Designing a minibinder against Q56419

The target is the protein with UniProt accession Q56419, or possibly one domain of it. Its binding site combines helices near the N terminus, which mix nonpolar and charged side chains, with several arginine-bearing loops.

Target sequence: MEGRTLEEVQEEVFKRHGVLVPKKELEDLAKALEEAGLLLTEKVEARLKEEEEKLKRERPMRLAGLSYPEGEREARAFLEAFRASYPGEGEEARVLLMPHLEPSRVPEVYGAALAALEKTPPPERIYLVGVAHRPLKEKAAALPVPFQTPFGPALPDLPALQALDALLPFELFNTPLAFREEHSLELPLFFLKGRFPEARVLPLLVARRSPELGEALKVVLRDFPGLLVLAVDLSHVGPRFGDTPLTRTLAEEARRRDLGFLERLAEGEPEAALAFLGANPTRIDGVEVVASLLPLLRERKGKVLAHRLDLEAPTLSAVGAGTLVL

The starting binder has 104 residues in four helices: SDEEKIRELAEKLAKLAQELAELAAQGEDPEELEKKMEEFIRVVLELYELTKEKNNPEAEYWLEMALELVWEFLDAFREGNVEDAVELLMYIAEAAEMLAEALS

All structures and effects on binding described here come from computation, and none is measured. Each trial changes the binder, starting from the best design so far and being compared with it.

What does p.Lys52Arg, in the loop after helix 2, do to binding? It is predicted to make little difference and is not kept. Both lysine and arginine form a salt bridge with target Asp243, suggesting that either positive group serves here.

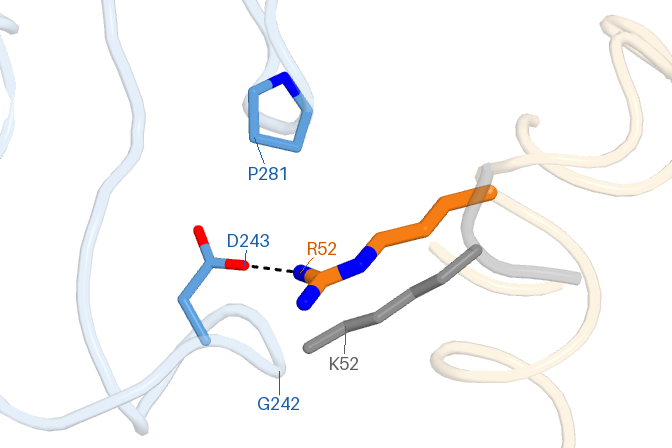
The p.Lys52Arg change, with the old side chain in gray, the new one in orange, and target Gly242, Asp243 and Pro281 in blue. Dashes in these pictures mark polar contacts in a single prediction; the text counts only contacts that most of the models share.

How does p.Glu28Ser fare in the loop between helices 1 and 2? The change is computed to be neutral and is set aside. Neither residue keeps a consistent contact with the target. Although the binder shifts its position, the acidic side chain appears dispensable.

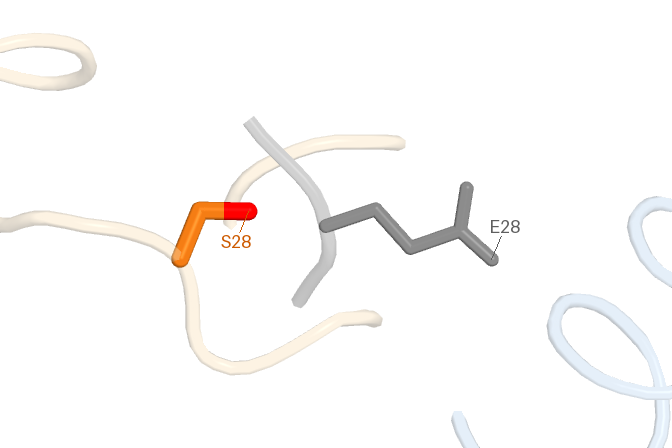
The p.Glu28Ser change, with the old binder overlaid on the new pose and no target residue near enough to draw.

What follows from p.Trp71Gln in helix 3? The variant is expected to bind about as well, and tryptophan stays. Its ring lies against target Val19 and Arg240, with a hydrogen bond to the Arg240 backbone, whereas glutamine only grazes target Gly18. New contacts elsewhere, including binder Ile41 against target Phe14 and Val21, may offset the loss.

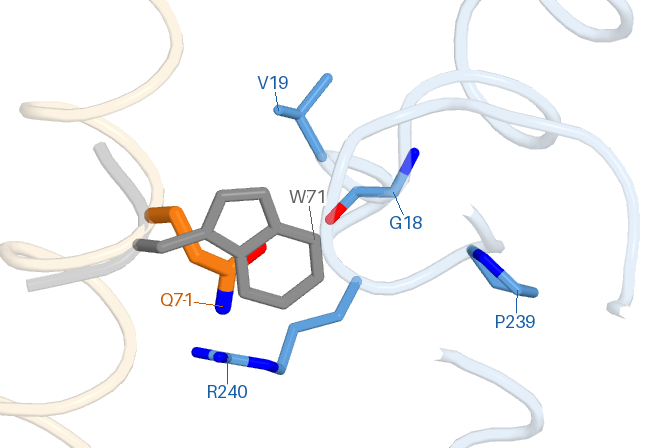
The p.Trp71Gln change beside target Gly18, Val19, Pro239 and Arg240.

What happens when p.Val44Phe in helix 2 joins p.Glu60Asp and p.Glu64Gln in helix 3? Together they are predicted to strengthen binding, and all three carry forward. Binder positions 44 and 60 have no lasting target contact before or after. Binder Gln64 still rests against target Arg283 but lacks the glutamate's salt bridge. The binder repositions, bringing its Leu45 against target Phe14 and letting its Tyr48 hydrogen-bond to the backbone of target Gly242. The benefit may come from this reseating of helix 2, but no single change can be credited.

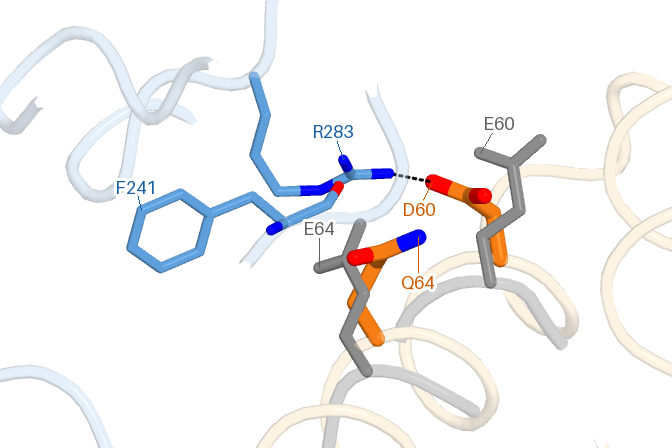
The p.Glu64Gln and p.Glu60Asp changes, with target Phe241 and Arg283.

How does p.Met98Arg in helix 4 affect the design? By the model, it is about as likely to bind, so the change is dropped. Methionine has no regular target partner, while arginine, in a shifted pose, hydrogen-bonds to the backbone of target Leu136. It also approaches target Arg208, where repulsion may cancel that gain.

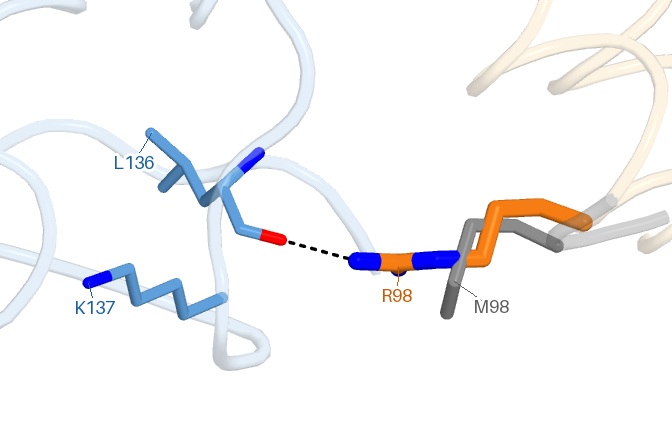
The p.Met98Arg change near target Leu136 and Lys137.

What is the effect of p.Met37Leu in helix 2? Predicted binding stays about level, and the change is not adopted here. Leucine meets target Leu26, where methionine in this design has no consistent contact. Meanwhile binder Tyr48 loses hydrogen bonds to the backbones of target Phe241 and Gly242, so gains and losses may balance.

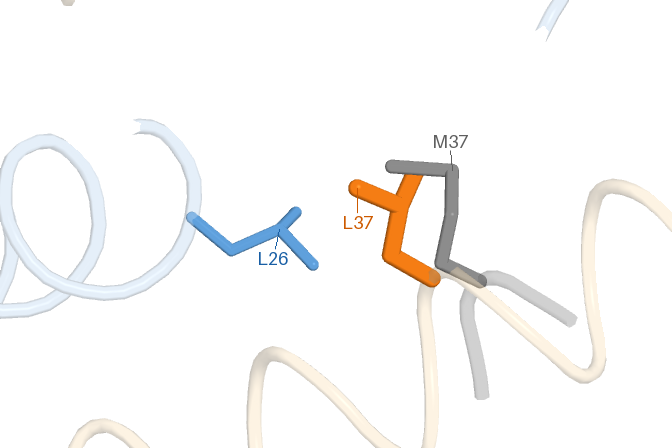
The p.Met37Leu change next to target Leu26.

What comes of combining p.Glu58Gln and p.Leu67Glu in helix 3 with p.Val86Gln in helix 4? The variant is expected to be a far weaker binder and is discarded. Beforehand, binder Glu58 forms a salt bridge with target Arg208, Leu67 sits against target Phe14 and Phe241, and Val86 meets target Val44. Afterward the binder cannot be placed reliably, so its new contacts are unknown. Putting charged or polar groups against nonpolar surfaces is a plausible cause, since they shed water without gaining a partner, but the trial does not separate the three changes.

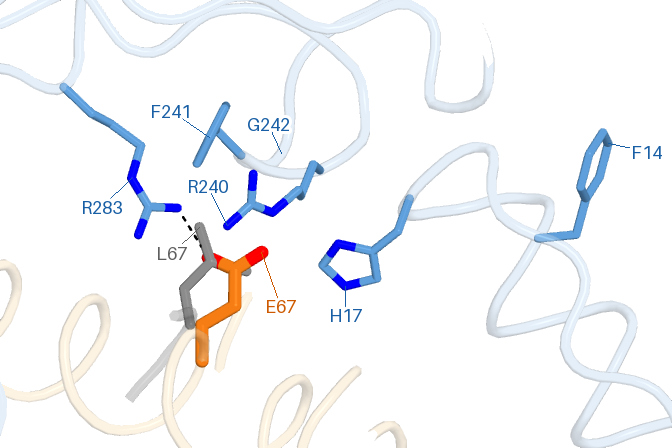
The p.Leu67Glu change, with target residues including Phe14, His17, Phe241 and Arg283.

How do p.Ala25Gly in helix 1 and p.Leu33Ile in helix 2 fare together? The pair is computed to be favorable and is kept. Alanine lies against target Leu40 and Thr41, while glycine only skims target Gly37 and Leu38. Isoleucine meets target Ala30 and Glu34, where leucine has no persistent contact in the preceding design. The pose shifts, and binder Glu34 gains a salt bridge with target Lys23. Removing a methyl group and moving a branch point may improve the fit together, though either could be responsible.

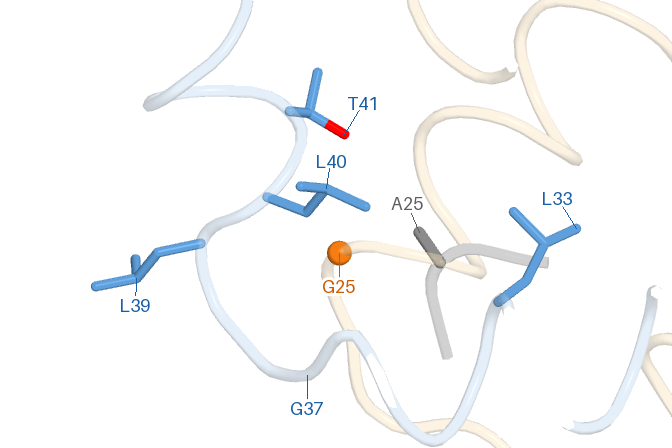
The p.Ala25Gly change, with target Leu33, Gly37, Leu39, Leu40 and Thr41.

What do p.Glu34Lys and p.Arg42Lys, both in helix 2, do? They are predicted to weaken binding, and neither is retained. Binder Lys34 pairs with target Glu27, replacing a like-charge encounter but giving up the bridge to target Lys23. Binder Lys42 bridges to target Glu7 and hydrogen-bonds to target Gln10, whereas arginine merely brushes target Arg4 and Val9. Binder Glu38 also loses its bridge to target Lys23, which may matter, but the new contacts look attractive and do not fully explain the result.

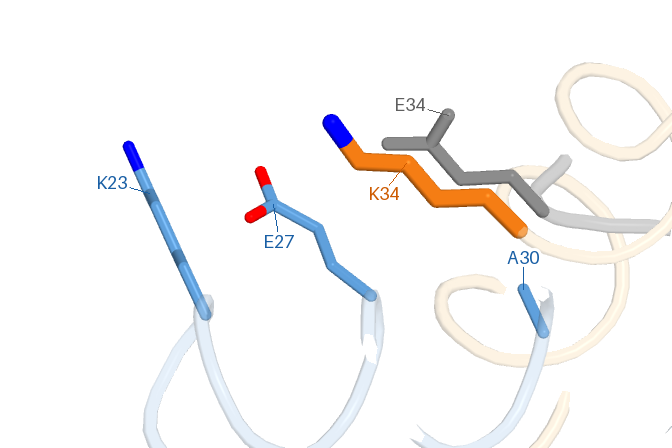
The p.Glu34Lys change beside target Lys23, Glu27 and Ala30.

How does the design respond to p.Gln26Asp at the end of helix 1? It is expected to be a stronger binder and becomes the best design so far. Both residues make only glancing contact with target Leu38, so the contacts leave the gain unexplained.

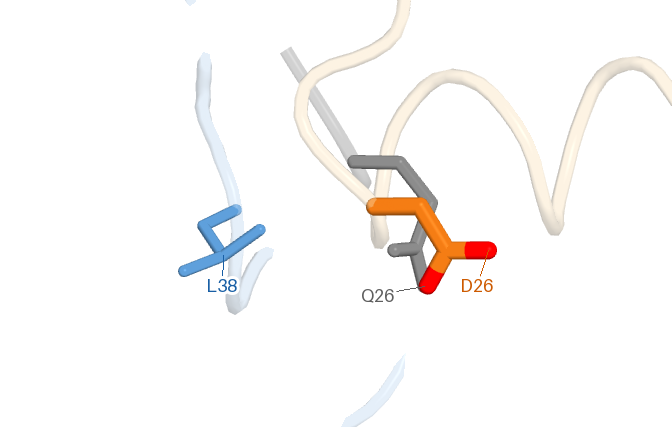
The p.Gln26Asp change near target Leu38.

What does p.Glu31Asp do near the start of helix 2? The variant is less likely to bind, by the model, and is set aside. Neither side chain engages the target consistently. Elsewhere, binder Leu20 and Leu23 gain contact with target Leu33, while binder Pro30, Arg42 and Glu49 lose contact with target Glu34, Leu6 and Val13, respectively. The effect may therefore be indirect, through the seating of helix 2 in this sequence.

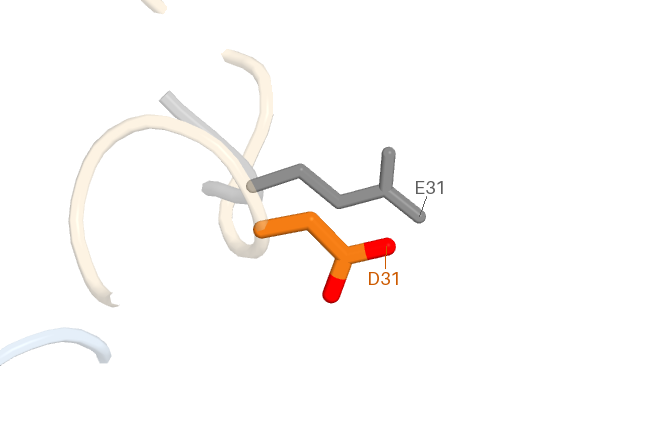
The p.Glu31Asp change, with no target residue close enough to show.

What happens when p.Glu31Asp and p.Met37Leu are made together? The combination is predicted to strengthen binding, and both carry forward. Binder Asp31 still has no regular target partner. At binder position 37, methionine now touches target Leu26 and Leu29, and leucine instead meets target Leu29 and Ala30. Binder Arg42 also gains a hydrogen bond to the backbone of target Arg4. Leucine is the only difference from the previous trial, so its branched shape may suit this nonpolar patch. Since it is neutral in an earlier design, its benefit seems to depend on Asp31 or on changes kept in between.

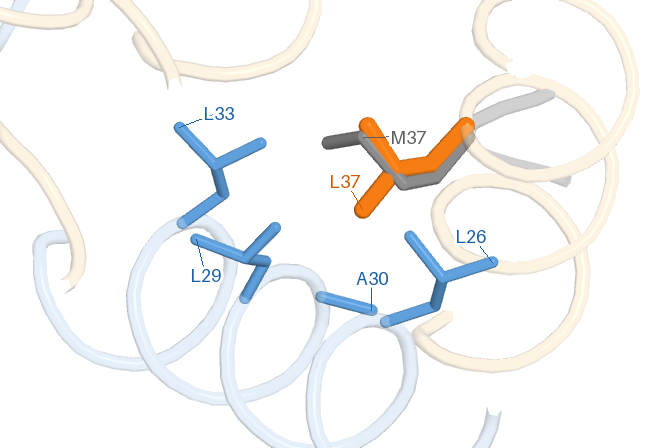
The p.Met37Leu change among target Leu26, Leu29, Ala30 and Leu33.

What results from p.Ala24His in helix 1 with p.Tyr91Trp in helix 4? The pair is computed to be about neutral and is left out. Histidine loses alanine's faint contacts around target Leu33 and Leu40. Tryptophan preserves tyrosine's contacts with target Arg134 and Pro135 and also reaches target Leu177. The changes may each matter little, or they may cancel.

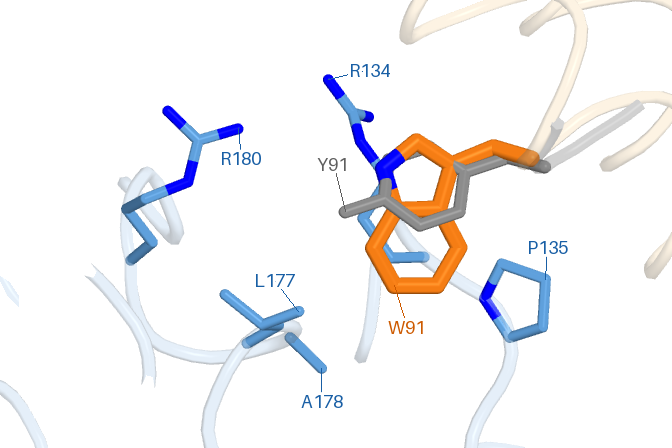
The p.Tyr91Trp change, with target residues including Arg134, Pro135 and Leu177.

How does p.Glu58Asp in helix 3 fare? Expected binding is essentially unchanged, and glutamate remains. Glutamate lies along target Arg208 and forms a salt bridge with it, while the shorter aspartate scarcely reaches it. Either the bridge contributes little, or new contacts compensate, such as a hydrogen bond from binder Thr51 to the backbone of target Gly242.

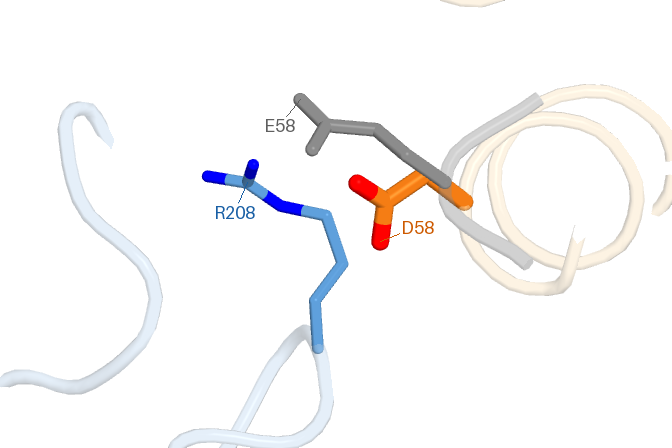
The p.Glu58Asp change beside target Arg208.

The best design overall carries p.Ala25Gly, p.Gln26Asp, p.Glu31Asp, p.Leu33Ile, p.Met37Leu, p.Val44Phe, p.Glu60Asp and p.Glu64Gln. It is expected to be a far stronger binder than the starting design, and its interface is modelled with confidence.

Final sequence: SDEEKIRELAEKLAKLAQELAELAGDGEDPDEIEKKLEEFIRVFLELYELTKEKNNPEADYWLQMALELVWEFLDAFREGNVEDAVELLMYIAEAAEMLAEALS

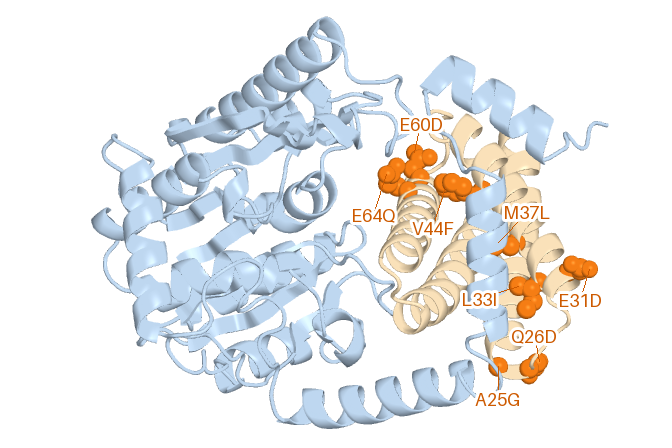
The final complex, with the target in pale blue, the binder in pale orange, and side chains that differ from the start as orange spheres.

The predictions favor a binder whose helix 2 presents nonpolar side chains to the target's N-terminal helices. Binder Ile33 and Leu37 cover target Leu29, Ala30 and Leu33, while binder Ile41, Leu45 and Tyr48 extend the strip across target Leu6, Val9 and Val13. Nearby, the small binder Gly25 makes backbone hydrogen bonds to target Leu39 and Thr41, and aspartate is preferred to glutamine at binder position 26. Bulky binder Trp62, Met65 and Tyr91 surround target Pro135.

Around these patches, the favored design pairs acids with the target's basic residues: binder Glu38 with target Lys23, Glu68 and Asp75 with target Arg240, Glu72 with target Arg134, and Glu83, Asp84 and Glu87 with target Arg47. These pairs are not tested individually. The predictions argue against making binder Leu67 and Val86 polar while neutralizing Glu58, against lysines at binder positions 34 and 42 together, and against binder Asp31 without Leu37. Extra contacts alone are not reliably rewarded, so the fit of the whole binder appears to matter more than any one added bond.